Scientist: The target is a DUF2511 domain-containing protein, possibly just one domain of it: MKRKLFLALLLTISFGASSAEKTQDLDGAKFGKDWPLTFEKAKISCVNRAYAFVYDIKTDDRYPLNGMARDAVKSGKMEGSNLDDVWKDNPDYEGVKISISPLIDAATELCN

The starting binder is a 121-residue nanobody: QVQLQESGGGLVQAGGSLRLSCTYSGQTSRIYKLGWFRQAPGKERETVATINWIIRSTQYADAVKGRFTISRDNAKDTVYLEMNSLKPEDTAVYYCASALFGGRSGGPYNWGQGTQVTVSS

The two are predicted to dock like this:
């Protein structure tokens, strides 16, 4: 089993996949209470010009940001964790999350 | 709140140049994106150029690529729109607008008052 996994890692060259994903690190501490995620050391990502993600740099967990990425994760087509688990409530507005739109906007612009 | 003040609009001959300025003040540390938009009479407001402060990128409408340049002078709290090779179809009210971190999901742009640009033939 493990011998086949090592061979698959070597033979499944990831070079094309790396060229299809663009990333940038962000420090949420800069934005204080306006930062929408429970983790502050983040990496935004755009995959295949369409799918916006954010990574927790500490754990390497990946969360879908835009509707296409959320749908892809929900359907099992792409790997990711549930964004709702790390998406902070807005302290000023009951039942409302802190806007994630800045992260979506920045991530999608990486692919432009 | 963030306050935006546009300046630099006016009347210019076709083929001429103009530089618009947008000075921002207030809670400016929350700005992640700033842009120029325009609205001609009877038309919807459209994006002209944006500058994203997170990824340090610029975007331009196809109609203005190669003619217009957006830039930021952080020391003066100002974003510029340098407009060259102006055409009569560039005639519009030009608005500066900012997008902010925080607030409610789907929050709107914060808009300036606008400055008229008129390009005569």
């Amino acid at each position: 089993m493990k011998r086949k996994l090592f061979l698959a890692l070597l033979l499944t060259i990831s070079f094309g996949a790396s060229s299809a994903e663009k990333t940038q690190d962000l420090d949420g501490a800069k934005f204080g209470k306006d930062w929408p995620l429970t983790f502050e050391k983040a990496k935004i990502s755009c995959v295949n010009r369409a799918y916006a993600f954010v990574y927790d740099i500490k754990t390497d967990d990946r969360y879908p940001l835009n509707g296409m990425a959320r749908d892809a994760v929900k359907s099992g087509k792409m790997e990711g964790s549930n964004l709702d688990d790390v998406w902070k409530d807005n302290p000023d507005y009951e039942g409302v999350k802190i806007s994630i739109s800045p992260l979506i906007d920045a991530a999608t612009e990486l692919c432009n | 709140q963030v306050q935006l003040q546009e300046s630099g609009g006016g009347l210019v001959q076709a083929g001429g140049s103009l530089r618009l300025s947008c000075t921002y003040s207030g809670q400016t540390s929350r700005i992640y994106k700033l842009g120029w938009f325009r609205q001609a009479p009877g038309k919807e407001r459209e994006t002209v150029a944006t500058i994203n402060w997170i990824i340090r990128s610029t975007q331009y409408a196809d109609a203005v690529k190669g003619r217009f340049t957006i830039s930021r002078d952080n020391a003066k709290d100002t974003v510029y729109l340098e407009m060259n090779s102006l055409k009569p179809e560039d005639t519009a009210v030009y608005y500066c607008a900012s997008a902010l971190f925080g607030g409610r999901s789907g929050g709107p742009y914060n808009w300036g008052q606008g400055t008229q640009v008129t390009v005569s033939s």

Where does it sit?

Colleague: Against the target's helical stretch from Pro102 to Leu110, the nonpolar Leu26, Phe31 and Trp35, and nearby loops. Numbering is sequential along each chain and follows no antibody scheme. All structures and outcomes here are computed predictions, not laboratory measurements.

Scientist: The first trial is Tyr32Trp/Gly103Lys. In CDR1, Tyr32 lies against the target's Pro102 and Asp105, hydrogen-bonding to the latter. In CDR3, Gly103 grazes target Asn90 and Ser99. What happens?

Colleague: It ranks worse than the start. No reliable pose emerges, so contacts cannot tell us which substitution is responsible.

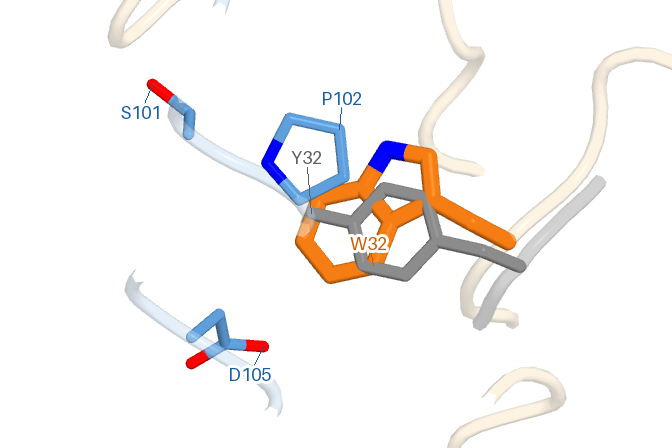
Tyr32Trp near target Pro102 and Asp105, with the old side chain gray, the new one orange and target residues blue. Throughout, dashed lines are the polar contacts of just the one model drawn; a bond that most other predictions lack is treated as absent in the text.

Scientist: And Tyr32Val/Gly102Thr/Gly103Ala? That replaces the same two residues, plus Gly102, which brushes target Asp34 and Ser99.

Colleague: This scores far below the start and cannot be placed with confidence. Losing the tyrosine's contacts or the glycines' flexibility could each contribute.

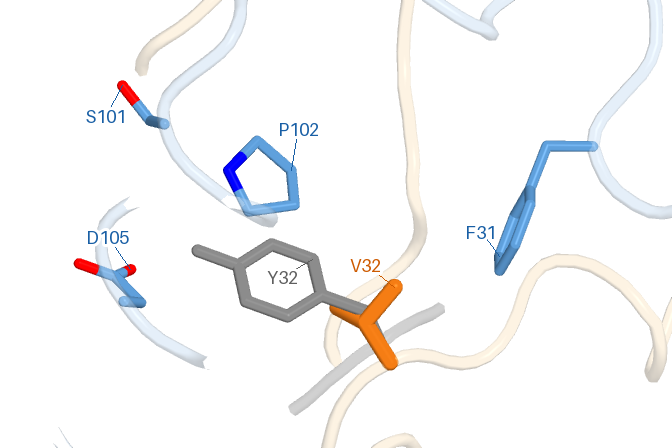
Tyr32Val beside target Phe31, Pro102 and Asp105.

Scientist: What about Ser57Arg/Arg104His? Ser57 in CDR2 hydrogen-bonds to target Glu109, and Arg104 in CDR3 rests on target Tyr93.

Colleague: The predicted effect is positive, making this the best design so far. Arg57 meets target Leu110 and hydrogen-bonds to its backbone, while His104 touches target Tyr93 and Val96. The binder's Gln59 also gains contact with target Glu109. The broader contact may explain the gain, though neither substitution is isolated.

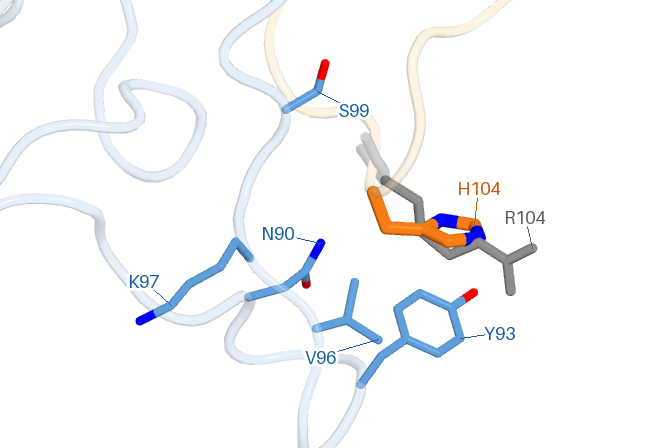
Arg104His among target Asn90, Tyr93 and Val96.

Scientist: From there, Ile55Asn/Leu100Gly/Gly103Asp? Ile55 in CDR2 contacts target Gln24, Glu109 and Leu110. Leu100 in CDR3 skims target Pro102, and Gly103 now shares a backbone-to-backbone hydrogen bond with target Ser99.

Colleague: That ranks worse than the best design so far. Asn55 forms hydrogen bonds with target Gln24, Ala106 and Glu109, but Gly100 and Asp103 make no lasting contact. The binder's Phe101 also loses target Trp35 and Leu103. The new polar bonds apparently fail to repay the loosening of CDR3.

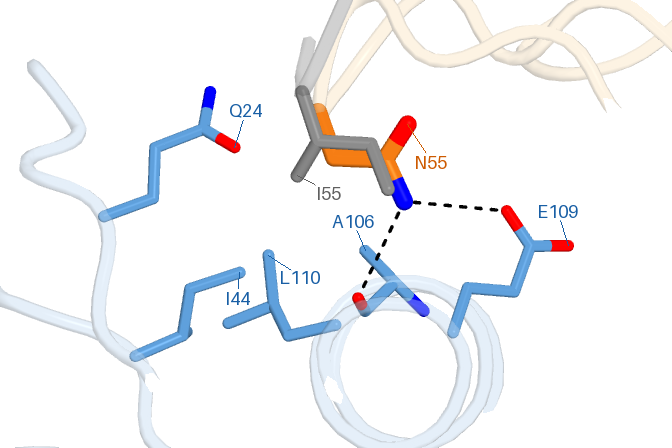
Ile55Asn with target Gln24, Ala106, Glu109 and Leu110.

Scientist: What does Gly103Trp do alone, given the glycine's backbone bond to target Ser99?

Colleague: It is predicted to be tolerated, ranking about the same, and is not carried forward. Trp103 keeps that bond and adds no contact, which suggests there is room for the ring but little for it to grip.

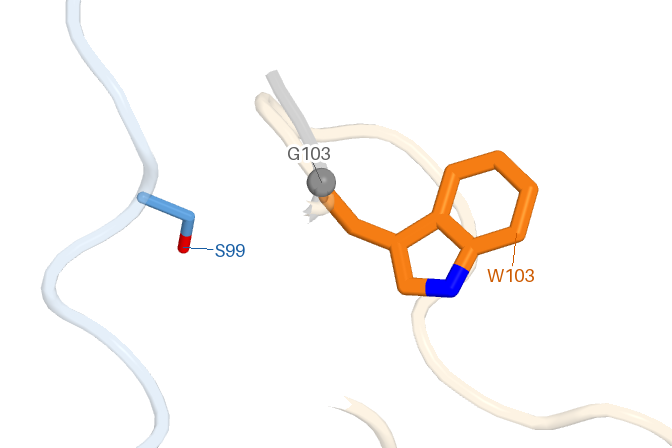
Gly103Trp next to target Ser99.

Scientist: How about Phe101Tyr/Gly102Ser? Phe101 in CDR3 nestles among target Phe31, Trp35, Pro36, Pro102 and Leu103. Gly102 lightly touches target Asp34, Asn90 and Ile98.

Colleague: The predicted effect is negative. Tyr101 keeps target Phe31 and Pro102 but trades the others for Asp34, and Ser102 only grazes target Ser99. The binder's Gly103 loses its backbone bond, and its Arg30 comes near the target's similarly charged Lys33. A hydroxyl probably suits this nonpolar pocket poorly, although the serine could also distort the loop.

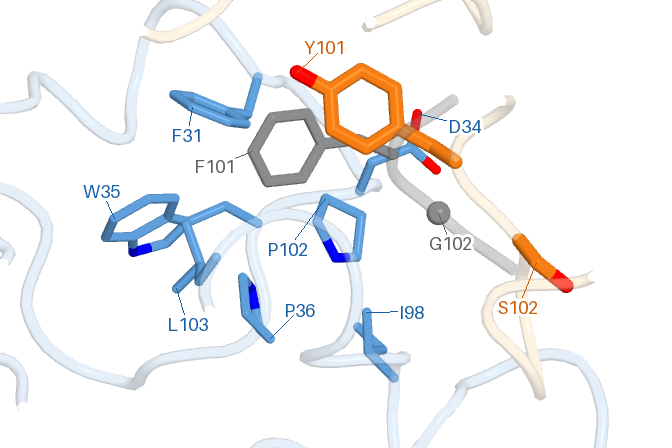
Phe101Tyr/Gly102Ser amid target Phe31, Asp34, Trp35 and Pro102.

Scientist: And Tyr32Ile, replacing the ring that lies against target Pro102 and Asp105?

Colleague: It is predicted to be very damaging. There is no dependable pose to inspect, but a branched aliphatic side chain presumably replaces neither the flat ring nor its hydrogen bond.

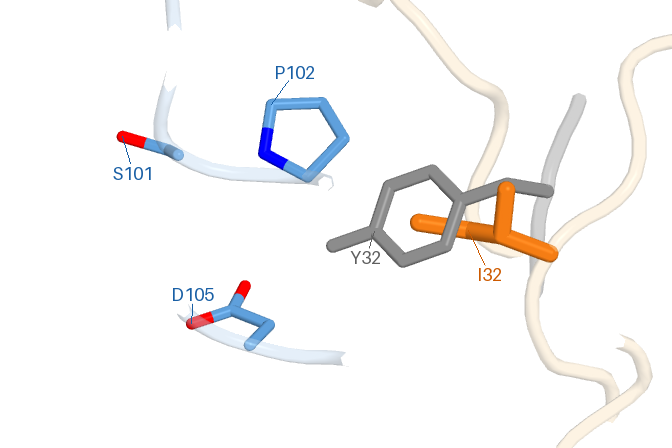
Tyr32Ile near target Ser101, Pro102 and Asp105.

Scientist: Take Arg57Tyr/Phe101Trp. Arg57 bonds to the backbone of target Leu110, and Phe101 occupies the nonpolar pocket. How does that fare?

Colleague: It ranks far worse, leaving the binder's placement uncertain. Tryptophan may be too large for the pocket, but its effect cannot be separated from losing the arginine.

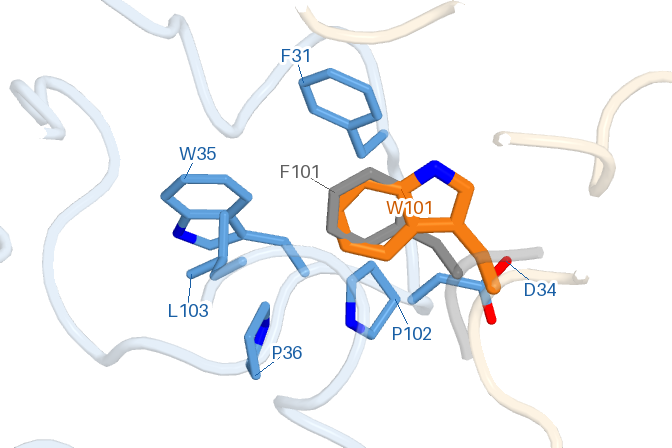
Phe101Trp with target Phe31, Trp35, Pro36 and Leu103.

Scientist: What of Ile54Met/Ile55Leu/Ser105Val? In CDR2, Ile54 touches target Leu26, Phe31 and Ala106, and Ile55 touches target Gln24, Glu109 and Leu110. Ser105 in CDR3 just reaches target Ser99.

Colleague: This scores above the best design so far, and all three are kept. Met54 retains target Leu26 and Phe31. Leu55 contacts target Gln24, Ala106 and Glu109, with a backbone hydrogen bond to Gln24, while Val105 remains peripheral. The binder's Tyr32 gains target Phe31, although Arg57 loses its hold on target Leu110. The reshaped nonpolar side chains may fit better, but no single one can take the credit.

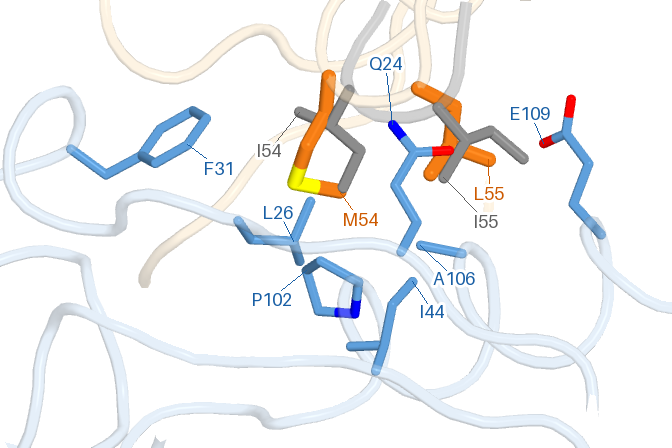
Ile54Met/Ile55Leu against target Gln24, Leu26, Phe31 and Ala106.

Scientist: On that design, Phe101Pro? The phenylalanine still sits in the pocket around target Trp35 and Leu103.

Colleague: The predicted effect is strongly negative, and no trustworthy pose results. Proline likely leaves much of the pocket empty while constraining the CDR3 backbone.

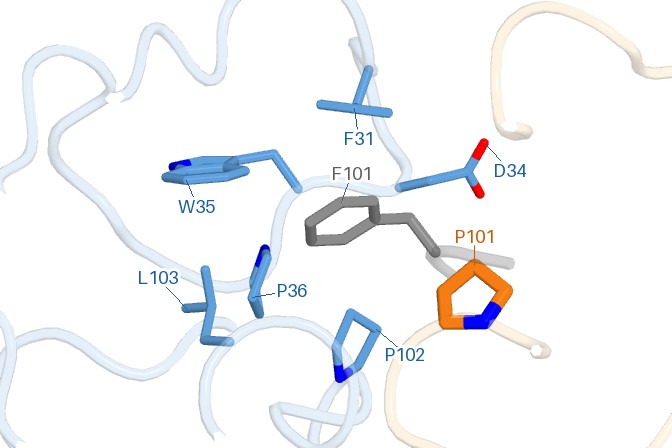
Phe101Pro laid onto the earlier design's pose, near target Phe31, Trp35 and Leu103.

Scientist: And Gly103Asn? Here the glycine's backbone hydrogen-bonds to target Asn90 and Ser99.

Colleague: That is predicted to be advantageous and is carried forward. Asn103 hydrogen-bonds to target Asn90 and the backbones of Lys97 and Ser99, and leans on Ile98, though the binder's His104 loses target Tyr93. An amide can both donate and accept hydrogen bonds, which probably suits the polar groups along this target loop.

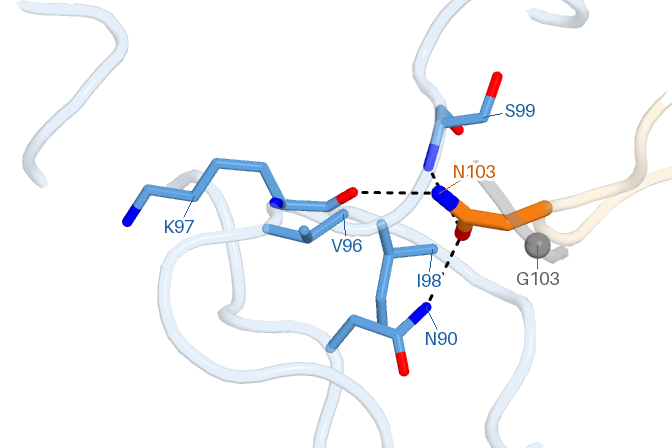
Gly103Asn alongside target Asn90, Lys97, Ile98 and Ser99.

Scientist: How does Ile31Val/Leu100Gly/Phe101Tyr compare? Ile31 in CDR1 grazes target Phe31, Leu100 brushes target Pro102, and Phe101 fills the pocket.

Colleague: It scores far below the best design so far, without a convincing pose. Gly100 and Tyr101 each appear in earlier losing combinations, so a floppier loop or a buried hydroxyl is plausible, but neither is isolated.

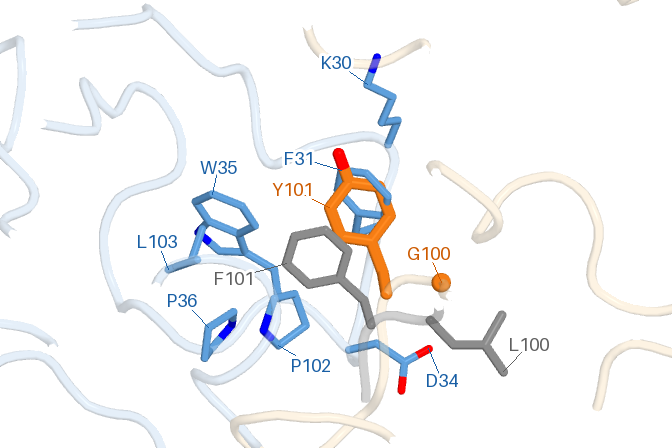
Leu100Gly/Phe101Tyr laid onto the earlier design's pose, by target Phe31, Trp35 and Pro102.

Scientist: What about Tyr32Trp by itself? Tyr32 now contacts target Phe31, Pro102 and Asp105, still hydrogen-bonding to the aspartate.

Colleague: The design ranks worse. Trp32 keeps those neighbours and adds target Ala106, but the hydrogen bond disappears. So does the salt bridge from the binder's Lys33 to target Asp105, and the binder's Asn52 and Leu55 lose some packing. The larger ring seems to disturb its surroundings.

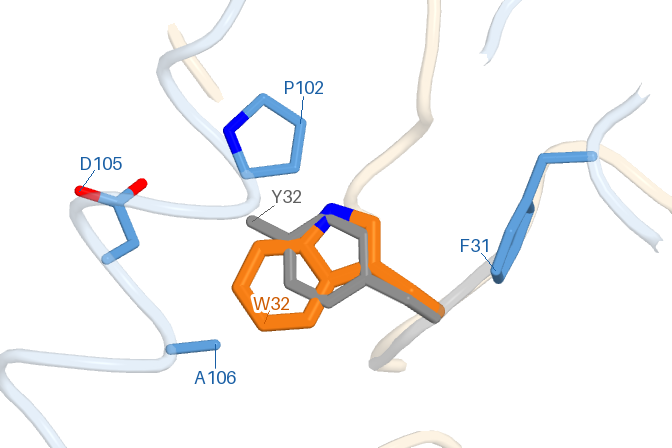
Tyr32Trp with target Phe31, Pro102, Asp105 and Ala106.

Scientist: And Tyr32Phe, which removes only the hydroxyl that bonds to target Asp105?

Colleague: It is predicted to be highly damaging. Phe32 touches the same target residues without the hydrogen bond, which points to that bond as important. Tryptophan also lacks it yet suffers less, perhaps because its extra packing partly compensates.

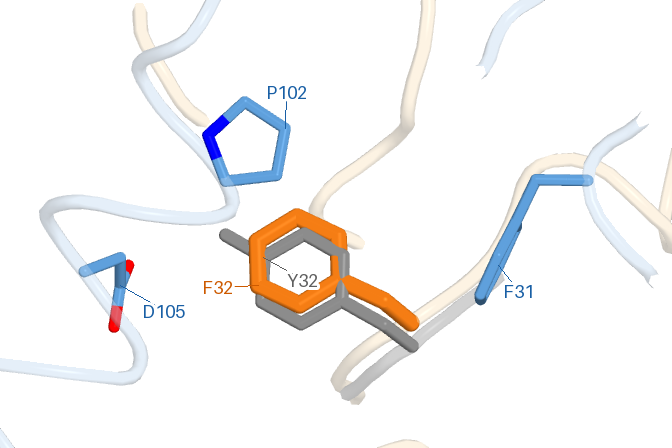
Tyr32Phe beside target Phe31, Pro102 and Asp105.

Scientist: What happens with Arg30Lys/Lys33Val/Asn103Leu? In CDR1, Arg30 forms a salt bridge with target Asp34, and Lys33 with target Asp105 and Glu109. Asn103 bonds to target Asn90, Lys97 and Ser99.

Colleague: It ranks far worse, and the pose is unresolved. Lysine preserves the charge at position 30, but valine cannot form salt bridges and leucine's side chain cannot hydrogen-bond. Those losses are likely causes, in unknown proportions.

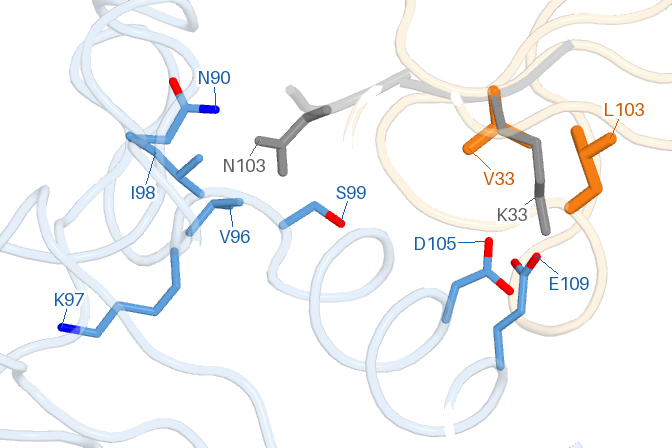
Lys33Val/Asn103Leu laid onto the earlier design's pose, with target Asn90, Ser99, Asp105 and Glu109.

Scientist: And Ser29Arg in CDR1? The serine makes only glancing contact with target Lys30 and Phe31.

Colleague: The predicted effect is about neutral, so serine stays. Arg29 skims the same residues, suggesting that this position lies at the rim and contributes little.

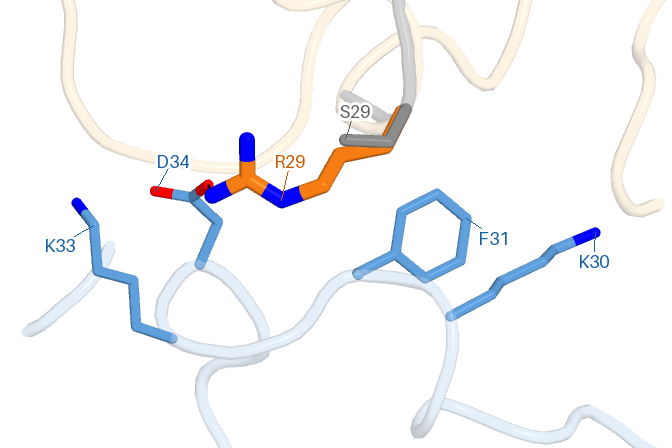
Ser29Arg near target Lys30, Phe31 and Asp34.

Scientist: Which design comes out best overall?

Colleague: The one carrying Ile54Met/Ile55Leu/Ser57Arg/Gly103Asn/Arg104His/Ser105Val. It ranks far better than the start, and its interface is predicted with confidence. Its sequence is: QVQLQESGGGLVQAGGSLRLSCTYSGQTSRIYKLGWFRQAPGKERETVATINWMLRRTQYADAVKGRFTISRDNAKDTVYLEMNSLKPEDTAVYYCASALFGNHVGGPYNWGQGTQVTVSS

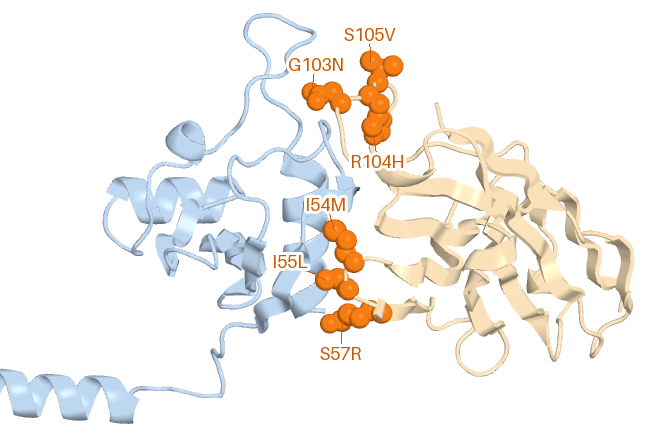
The whole final complex, with the target pale blue, the binder pale orange and side chains that differ from the start as orange spheres.

Scientist: So what does this target want from a binder?

Colleague: In CDR1, the predictions favor tyrosine at 32, with its ring against target Phe31 and Pro102 and its hydroxyl on Asp105. Positive side chains at binder positions 30 and 33 complement the target's Asp34, Asp105 and Glu109, though neither is changed alone.

In CDR2, they favor nonpolar methionine and leucine at 54 and 55, covering the surface around target Leu26 and Ala106, with the binder's Asn52, Arg57 and Gln59 gathered around target Glu109. That support comes from modelled contacts and combined substitutions. In CDR3, they favor phenylalanine at 101 for the nonpolar pocket and asparagine at 103 for hydrogen bonds to the target loop.

Extra bulk that makes no new contact, as with Arg29 or Trp103, brings no predicted gain. The clearest things to avoid are replacing Tyr32, even with another aromatic residue, and putting proline at 101. Less directly, the predictions argue against larger or more polar rings at 101, glycine at 100, and swapping the polar side chains at 33 and 103 for aliphatic ones.